Designing a minibinder against a DUF1573 domain-containing protein

The target was a DUF1573 domain-containing protein from the Terrabacteria group.

Target sequence: MKETDLATLQHLASQYLIRHRSVLDVQSKLNESAARVSRALAHAVASCGCVQIRAERQRFPADVGLGDVRGFLSTHLYGELCERCREALEDEIGTTLFYLAAFCYITGLDLDAILRKERDRVSALGVYHLT

Starting binder sequence: NDKEEILELMERIEKNREGSKEAFREAIGEIEERIRELEEEERELGGDEEEERREIEAQIAGLKEFKGAVEKMHKKNMEVFKRNMKILEELYNQ

The predicted pose of the binder on its target:
Amino acid sequence: MKETDLATLQHLASQYLIRHRSVLDVQSKLNESAARVSRALAHAVASCGCVQIRAERQRFPADVGLGDVRGFLSTHLYGELCERCREALEDEIGTTLFYLAAFCYITGLDLDAILRKERDRVSALGVYHLT
Amino acid sequence: NDKEEILELMERIEKNREGSKEAFREAIGEIEERIRELEEEERELGGDEEEERREIEAQIAGLKEFKGAVEKMHKKNMEVFKRNMKILEELYNQ
Repeated sequence: MKETDLATLQHLASQYLIRHRSVLDVQSKLNESAARVSRALAHAVASCGCVQIRAERQRFPADVGLGDVRGFLSTHLYGELCERCREALEDEIGTTLFYLAAFCYITGLDLDAILRKERDRVSALGVYHLT
Repeated sequence: NDKEEILELMERIEKNREGSKEAFREAIGEIEERIRELEEEERELGGDEEEERREIEAQIAGLKEFKGAVEKMHKKNMEVFKRNMKILEELYNQ
């Protein structure tokens, strides 16, 4: 993702927070948006059924090398989101991104810079992780 | 005025808390209903349907873990709303 997309979102968030700019409100909205993402996933799994959550043991075929183990590890999520559930999750995740951008604006942080810093940190730690 | 602005913020946070509670109740209700449906399906399986029974049990176990995760997040969210409201109440009473 290029820096201009997140900078643009943060600028848009600043425009929509003209009347009520309290960090307490934005933090509360961010927390509510997390609950709404969870609701959308619960609907996909429990009511729609396009995806399923299954608790299964990790199983490796005897002939799998260490490099191939990652391909056999379960995410516990099976199936593919249908169009409606995908859109619902995308909408709620987008709202979460908006309030993260609003939070960055209010606290004087730069969301693009944060993204780059985290990307660089994760890239460096990629050499330093469990094997 | 300052007190009116504080009251407006308190109202907005209460609305956000109610939205979070509604989303939580809906998620839990859907998960619990699905678990009940799967438990009913499991009871209807014959003795020769062991693979299907295993798949249903894995789904029930996964849903129970998901329910627990949703419950934990809900508790954390309620703590945040409560703390933010307490801050505003203290500011209002200054």

Nothing here was measured: every structure and every effect on binding is a computed prediction.

1. Owing to N16K/S20Q/R34M, the complex was predicted to weaken greatly relative to the starting design. In the binder's first helix, Asn16 had hydrogen-bonded to target Asp25 and Lys29, Ser20 had grazed target Glu32 and Ala35, and Arg34 had rested against target Ala46. The mutant could not be placed reliably on the target. A lysine beside target Lys29 may have been repelled, but the three changes could not be judged separately. The starting design remained the running best.

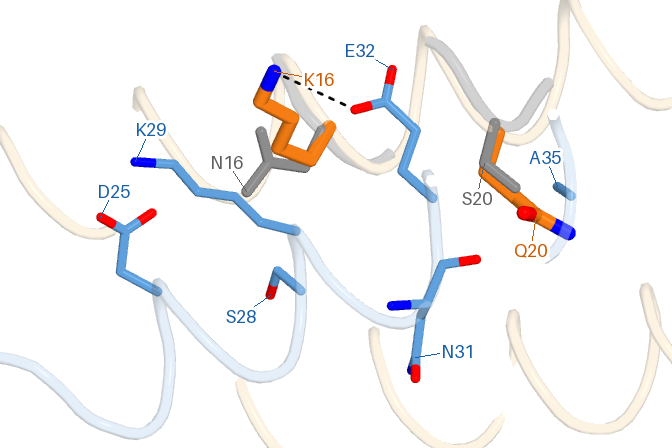
N16K and S20Q near target Asp25, Lys29 and Glu32, with old side chains in gray, new ones in orange and target residues in blue. Only one of the repeated predictions is pictured each time, with dashes for its possible hydrogen bonds; the text follows the consensus of the predictions, so the two can differ.

2. R12K/F66Y in the binder gave a poorer predicted partner than the running best. Binder Arg12 had formed a salt bridge with target Asp25, while Phe66, in the binder's second helix, had lain against target Leu41, Ala42 and Ile53. Lysine keeps the charge but has less reach, and tyrosine brings a hydroxyl to a nonpolar patch. Either might have cost something, though no dependable model of the complex emerged to show it. Both changes were dropped.

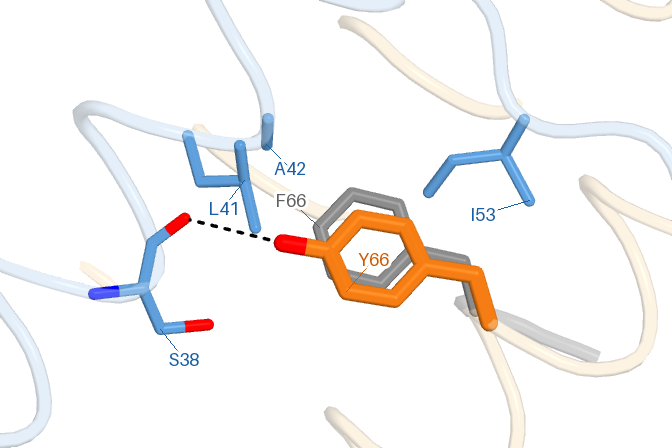
F66Y beside target Ser38, Leu41, Ala42 and Ile53.

3. Binding to the target after L9N/G62R was predicted to fall. Binder Leu9 had touched target Ser22, and binder Gly62 had sat at the edge of target Ile53, Arg54 and Ala55. Asparagine offers less nonpolar surface, and arginine may not have fitted where glycine did. These explanations stayed conjectural because the mutant's placement was uncertain, and the running best stood.

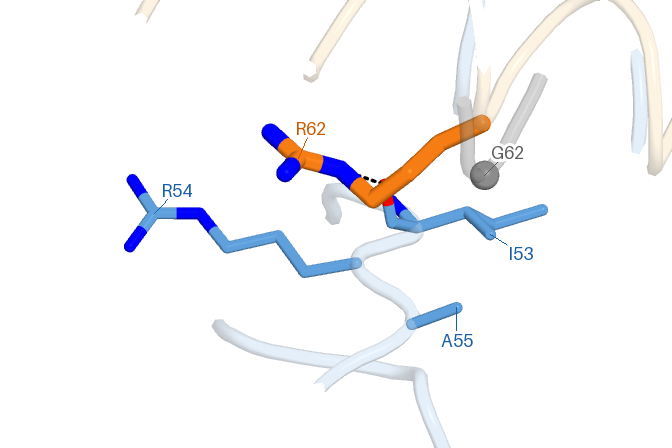
G62R beside target Ile53, Arg54 and Ala55.

4. Introducing N84L into the binder increased its predicted affinity. Asn84, in the binder's second helix, had hydrogen-bonded to target Gln27, Ser28 and the backbone of Leu24. Leucine gave up those bonds and packed against target Leu24 and Ser28. Among other shifts, binder Phe66 reached target Val45, and binder Asn16 exchanged its hydrogen bond to target Lys29 for one to Ser28. Binder Ile87 and Leu88 already contacted target Leu24, so the new leucine probably extended a hydrophobic cluster. A buried amide must shed its water, and its hydrogen bonds do not always repay that cost. This mutant became the running best.

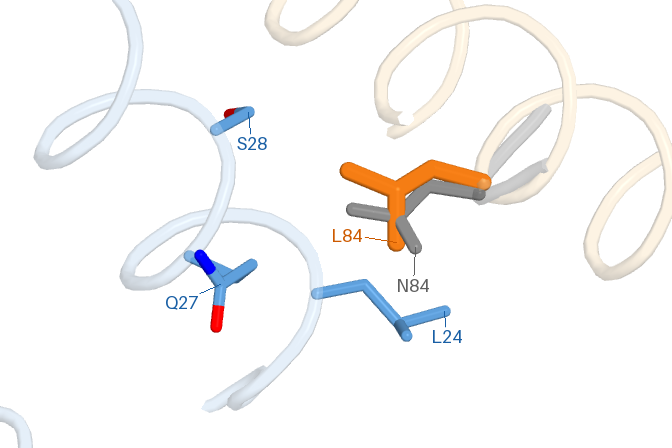
N84L beside target Leu24, Gln27 and Ser28.

5. For E50A, predicted affinity came out about level with the running best. Neither glutamate nor alanine at this position in the binder's second helix made lasting contact with the target, which probably explained the indifference. The change was not kept.

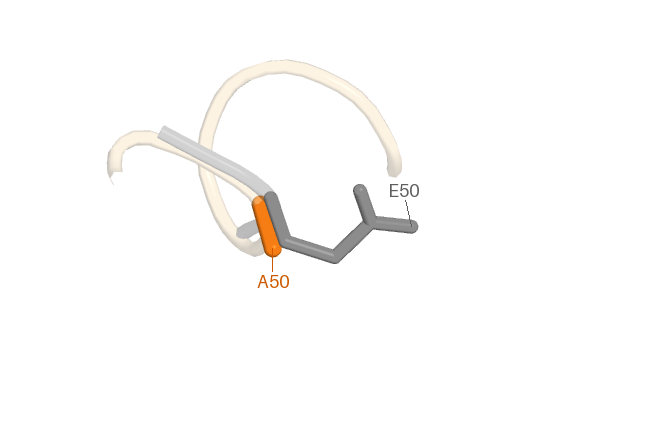
E50A, with no target residue near enough to be drawn.

6. Owing to L84R, the modelled complex weakened sharply. Arginine still touched target Leu24 and formed a hydrogen bond to Gln27, but lost the leucine's packing against target Ser28. Binder Phe66 and Val80 also parted from target Val45 and Asn31, respectively. A long, charged side chain apparently suited the hydrophobic cluster poorly, even with a hydrogen bond to offer. The binder retained Leu84.

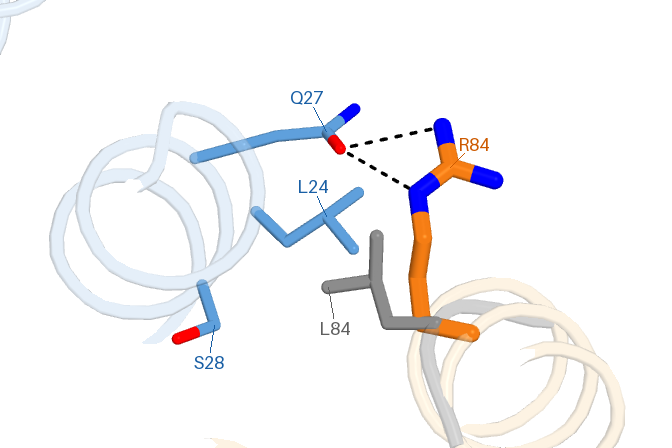
L84R beside target Leu24, Gln27 and Ser28.

7. With I13V/S20A, the binder was predicted to be on par with the running best. Binder Ile13 had touched target Leu24 and Ser28, whereas the shorter valine reached only Ser28. Alanine at binder position 20 merely brushed target Glu32 and Ala35, much as serine had. The changes may each have been neutral or may have offset one another, and the pair was not adopted.

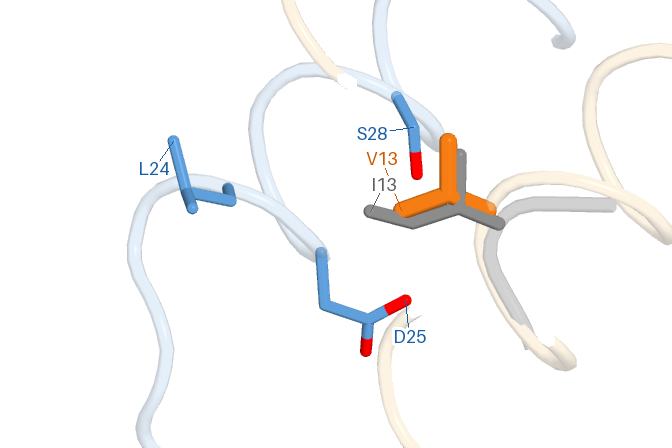
I13V beside target Leu24, Asp25 and Ser28.

8. Computed binding after N16H/F66L was reduced. Histidine at binder position 16 kept the hydrogen bond to target Ser28 but lost the one to Asp25. Binder Phe66 had spanned target Leu41, Ala42, Val45 and Ile53, of which leucine reached only Ile53. Poorer coverage of this nonpolar patch was a plausible cause, although this mutant alone could not separate it from the lost hydrogen bond. The running best was unchanged.

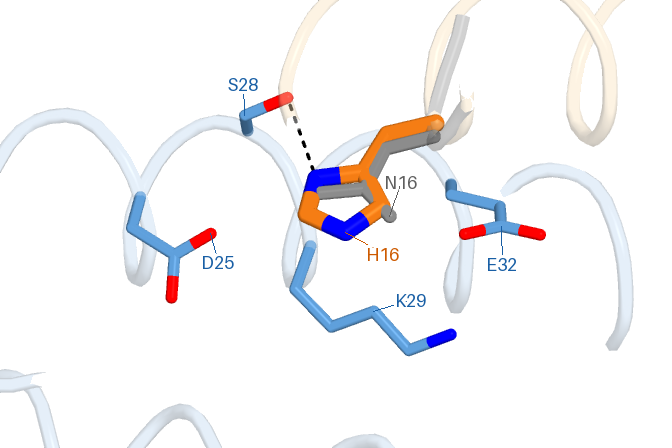
N16H beside target Asp25, Ser28, Lys29 and Glu32.

9. Introducing S20A/E90K raised the binder's predicted affinity. Binder Ala20 settled against target Glu32, which serine had only skimmed, and binder Glu55 gained contact with target Arg54. Binder position 90 had no persistent target contact as either glutamate or lysine. Alanine favors a helix more than serine does, and the charge reversal may have altered electrostatics at a distance. Neither could be credited alone, particularly as S20A had brought no gain alongside I13V. Both joined N84L in the running best.

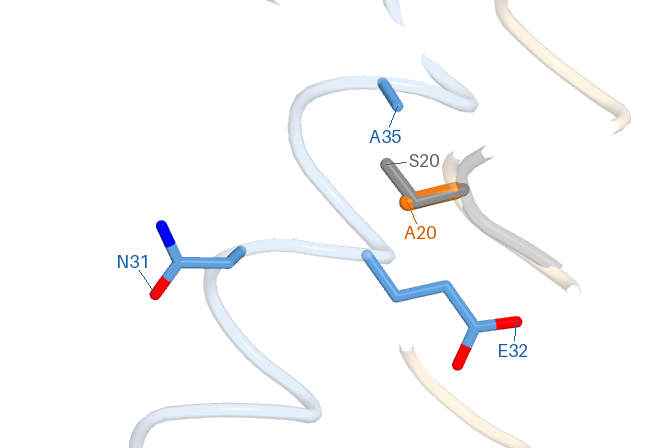
S20A beside target Asn31, Glu32 and Ala35.

10. For A23P/F66Y, predicted affinity came out far lower. Proline at binder position 23 preserved alanine's contacts with target Ala35, Arg36 and Arg39, but it lacks a backbone amide hydrogen and may have strained the first helix. Tyrosine at binder position 66 hydrogen-bonded to the backbone of target Ala42 and lost contact with Leu41. Both mutants containing F66Y had fared poorly, suggesting that the hydroxyl was unwelcome, though each carried another change. The pair was discarded.

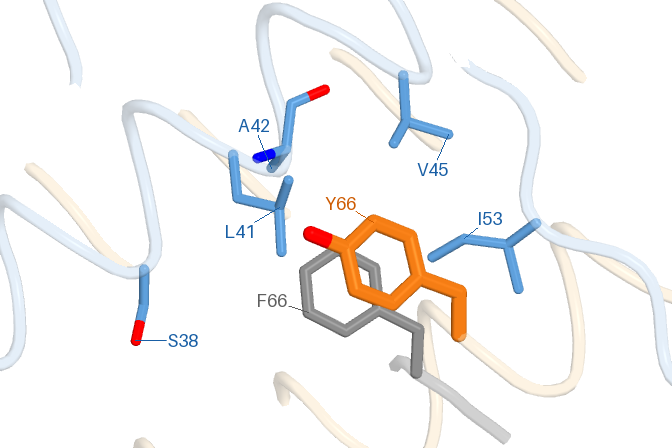
F66Y beside target Leu41, Ala42, Val45 and Ile53.

11. Owing to E65A/V70L/M73F, the complex was predicted to strengthen. All three lay in the binder's second helix. Phe73 covered target Ala34 and Ala35 as methionine had, Leu70 came into light contact with target Ser38, and position 65 stayed without a steady partner. Binder Glu30 gained hydrogen bonds to target His43 and Ser47, while binder Glu55 lost its salt bridge to target Arg54. A rigid ring and a larger aliphatic side chain may have filled the space over these small target residues better, but no change was tested alone. All three were carried into the running best.

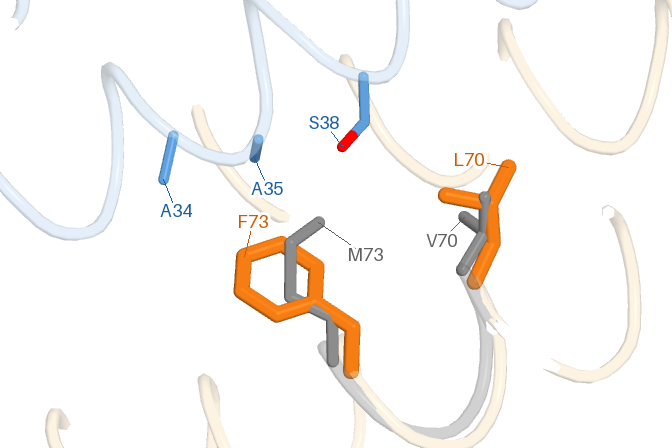
M73F and V70L beside target Ala34, Ala35 and Ser38.

12. N16H/E18Q/E52R in the binder gave predicted binding comparable to the running best. Histidine again lost the hydrogen bond to target Asp25 and kept the one to Ser28, this time also touching Glu32. Binder positions 18 and 52 stayed out of the interface, and binder Arg12 gained a hydrogen bond to target Tyr16. The apparent tolerance of histidine pointed to F66L as the likelier liability in mutant 8. None of these changes was retained.

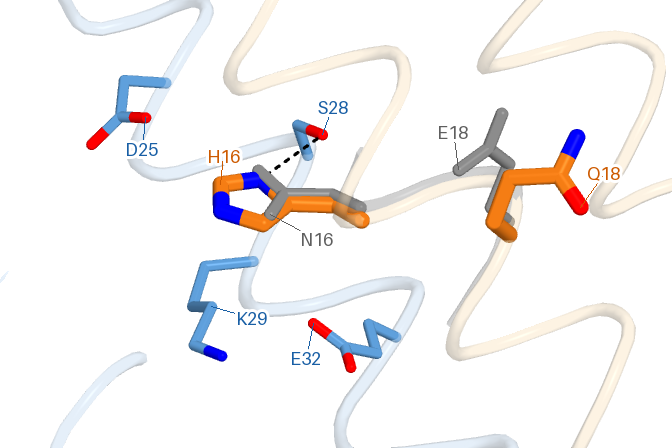
N16H and E18Q, shown with target Asp25, Ser28, Lys29 and Glu32.

13. Binding to the target after L9I was predicted to be essentially unchanged. Binder Leu9 had contacted target Ser22 and Asp25, and isoleucine kept only Ser22. This end of the interface seemed to accept either shape of aliphatic side chain, and leucine stayed in the running best.

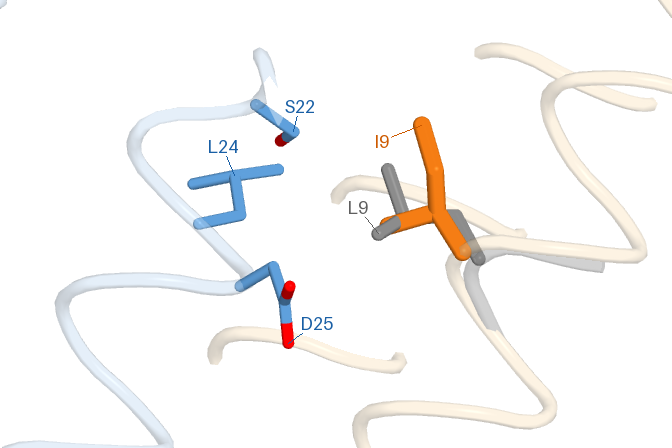
L9I beside target Ser22, Leu24 and Asp25.

14. Introducing E18Q into the binder left its computed affinity about the same. Neither the acid nor its amide engaged the target steadily, so the charge at this first-helix position probably mattered little. The change was set aside.

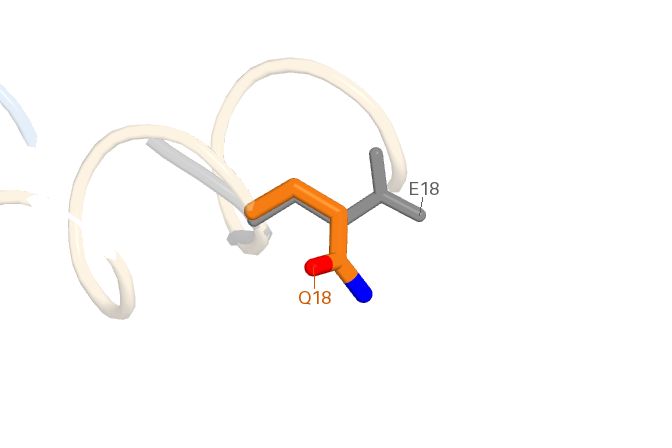
E18Q, with no target residue close enough to appear.

15. For L9I/N16H/E42D, predicted affinity was again roughly flat. Binder Ile9 and His16 both lost contact with target Asp25, while the histidine held on to target Ser28 and Lys29 and added Glu32. Binder position 42 had no stable target contact before or after. The lost contacts appeared dispensable, perhaps because binder Arg12 still paired with target Asp25. The running best was kept.

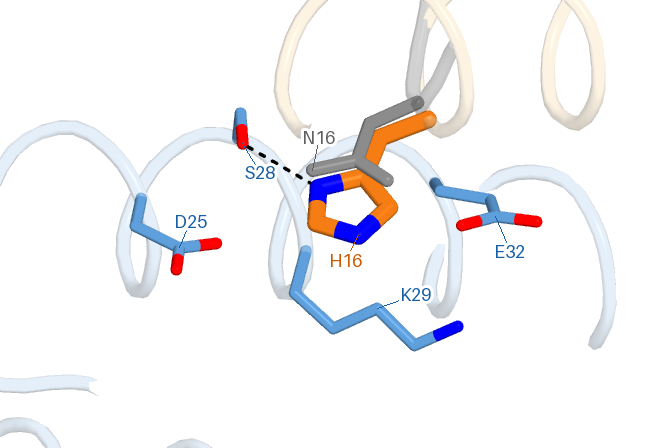
N16H among target Asp25, Ser28, Lys29 and Glu32.

16. With L91M, the complex was expected to hold about as well as before. Position 91 lay near the end of the binder's second helix, where neither leucine nor methionine maintained contact with the target. Binder Asn16 picked up a contact with target Glu32 to no evident benefit, and the change was not taken forward.

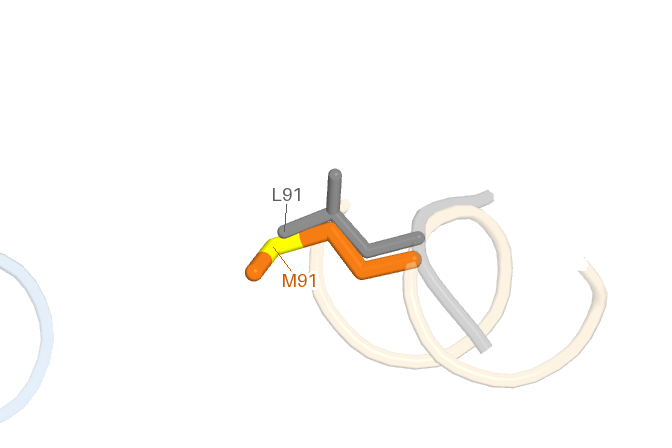
L91M, with no target residue within drawing range.

17. A20L/A23V in the binder made it a weaker predicted partner than the running best. Leucine at binder position 20 touched target Ala35 instead of Glu32, and valine kept alanine's contacts with target Ala35, Arg36 and Arg39. Elsewhere, binder Asn16 and Glu26 lost packing against target Ser28 and Arg39, respectively, and binder Asn77 lost its hydrogen bond to the backbone of target Asn31. Added bulk at one or both positions may have wedged the helices apart. Both alanines were retained.

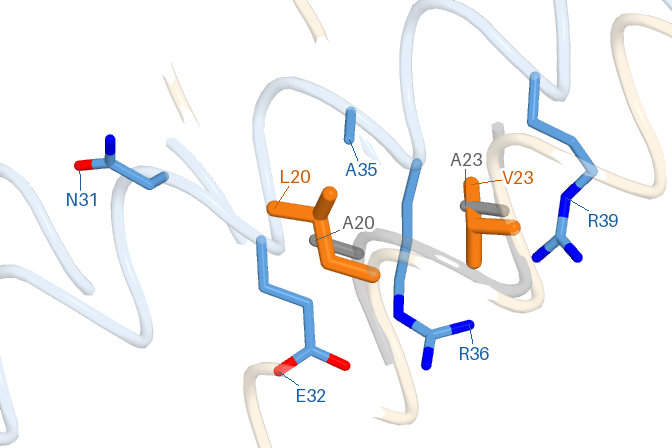
A23V and A20L beside target Glu32, Ala35, Arg36 and Arg39.

The best design overall was mutant 11, which carried S20A/E65A/V70L/M73F/N84L/E90K and was predicted to bind far better than the starting design.

Final binder sequence: NDKEEILELMERIEKNREGAKEAFREAIGEIEERIRELEEEERELGGDEEEERREIEAQIAGLKAFKGALEKFHKKNMEVFKRLMKILEKLYNQ

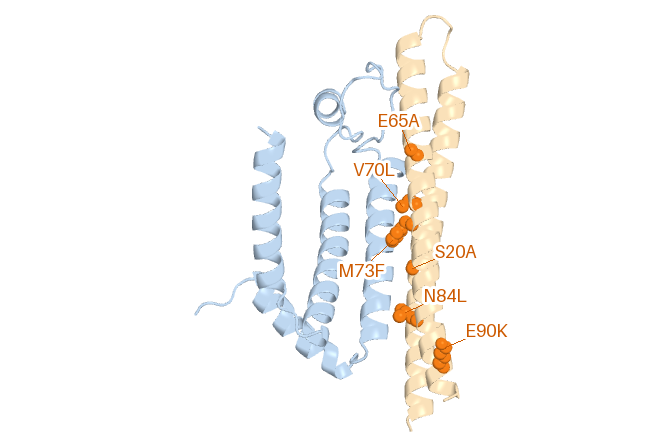
The whole final complex, with the target in pale blue, the binder in pale orange and side chains that differ from the start as orange spheres.

The predictions favored a binder that covered the target's nonpolar patches with its second helix. The clearest preference was for leucine at binder position 84, joining Ile13, Ile87 and Leu88 around target Leu24. Phenylalanine at binder position 66 appeared to suit target Leu41, Ala42, Val45 and Ile53. Binder Phe73 and Leu70, over target Ala34, Ala35 and Ser38, were favored as a group with Ala65, as was Ala20 together with Lys90.

Polar contacts completed the modelled interface, though their individual worth was not tested. Binder Arg12 and Glu26 formed salt bridges with target Asp25 and Arg39, respectively, and hydrogen bonds joined binder Glu30 to target His43 and Ser47, and binder Asn77 to target Asn31. Binder position 16 appeared to accept asparagine or histidine, each bonding to target Ser28, and position 9 accepted leucine or isoleucine. Single changes away from the interface made little difference.

The predictions argued most directly against arginine at binder position 84. From combined changes, and so less certainly, they also favored avoiding tyrosine or leucine at binder position 66, lysine at 16 and proline at 23, and keeping side chains small at 20, 23 and 62, where the binder appeared to leave little room against the target.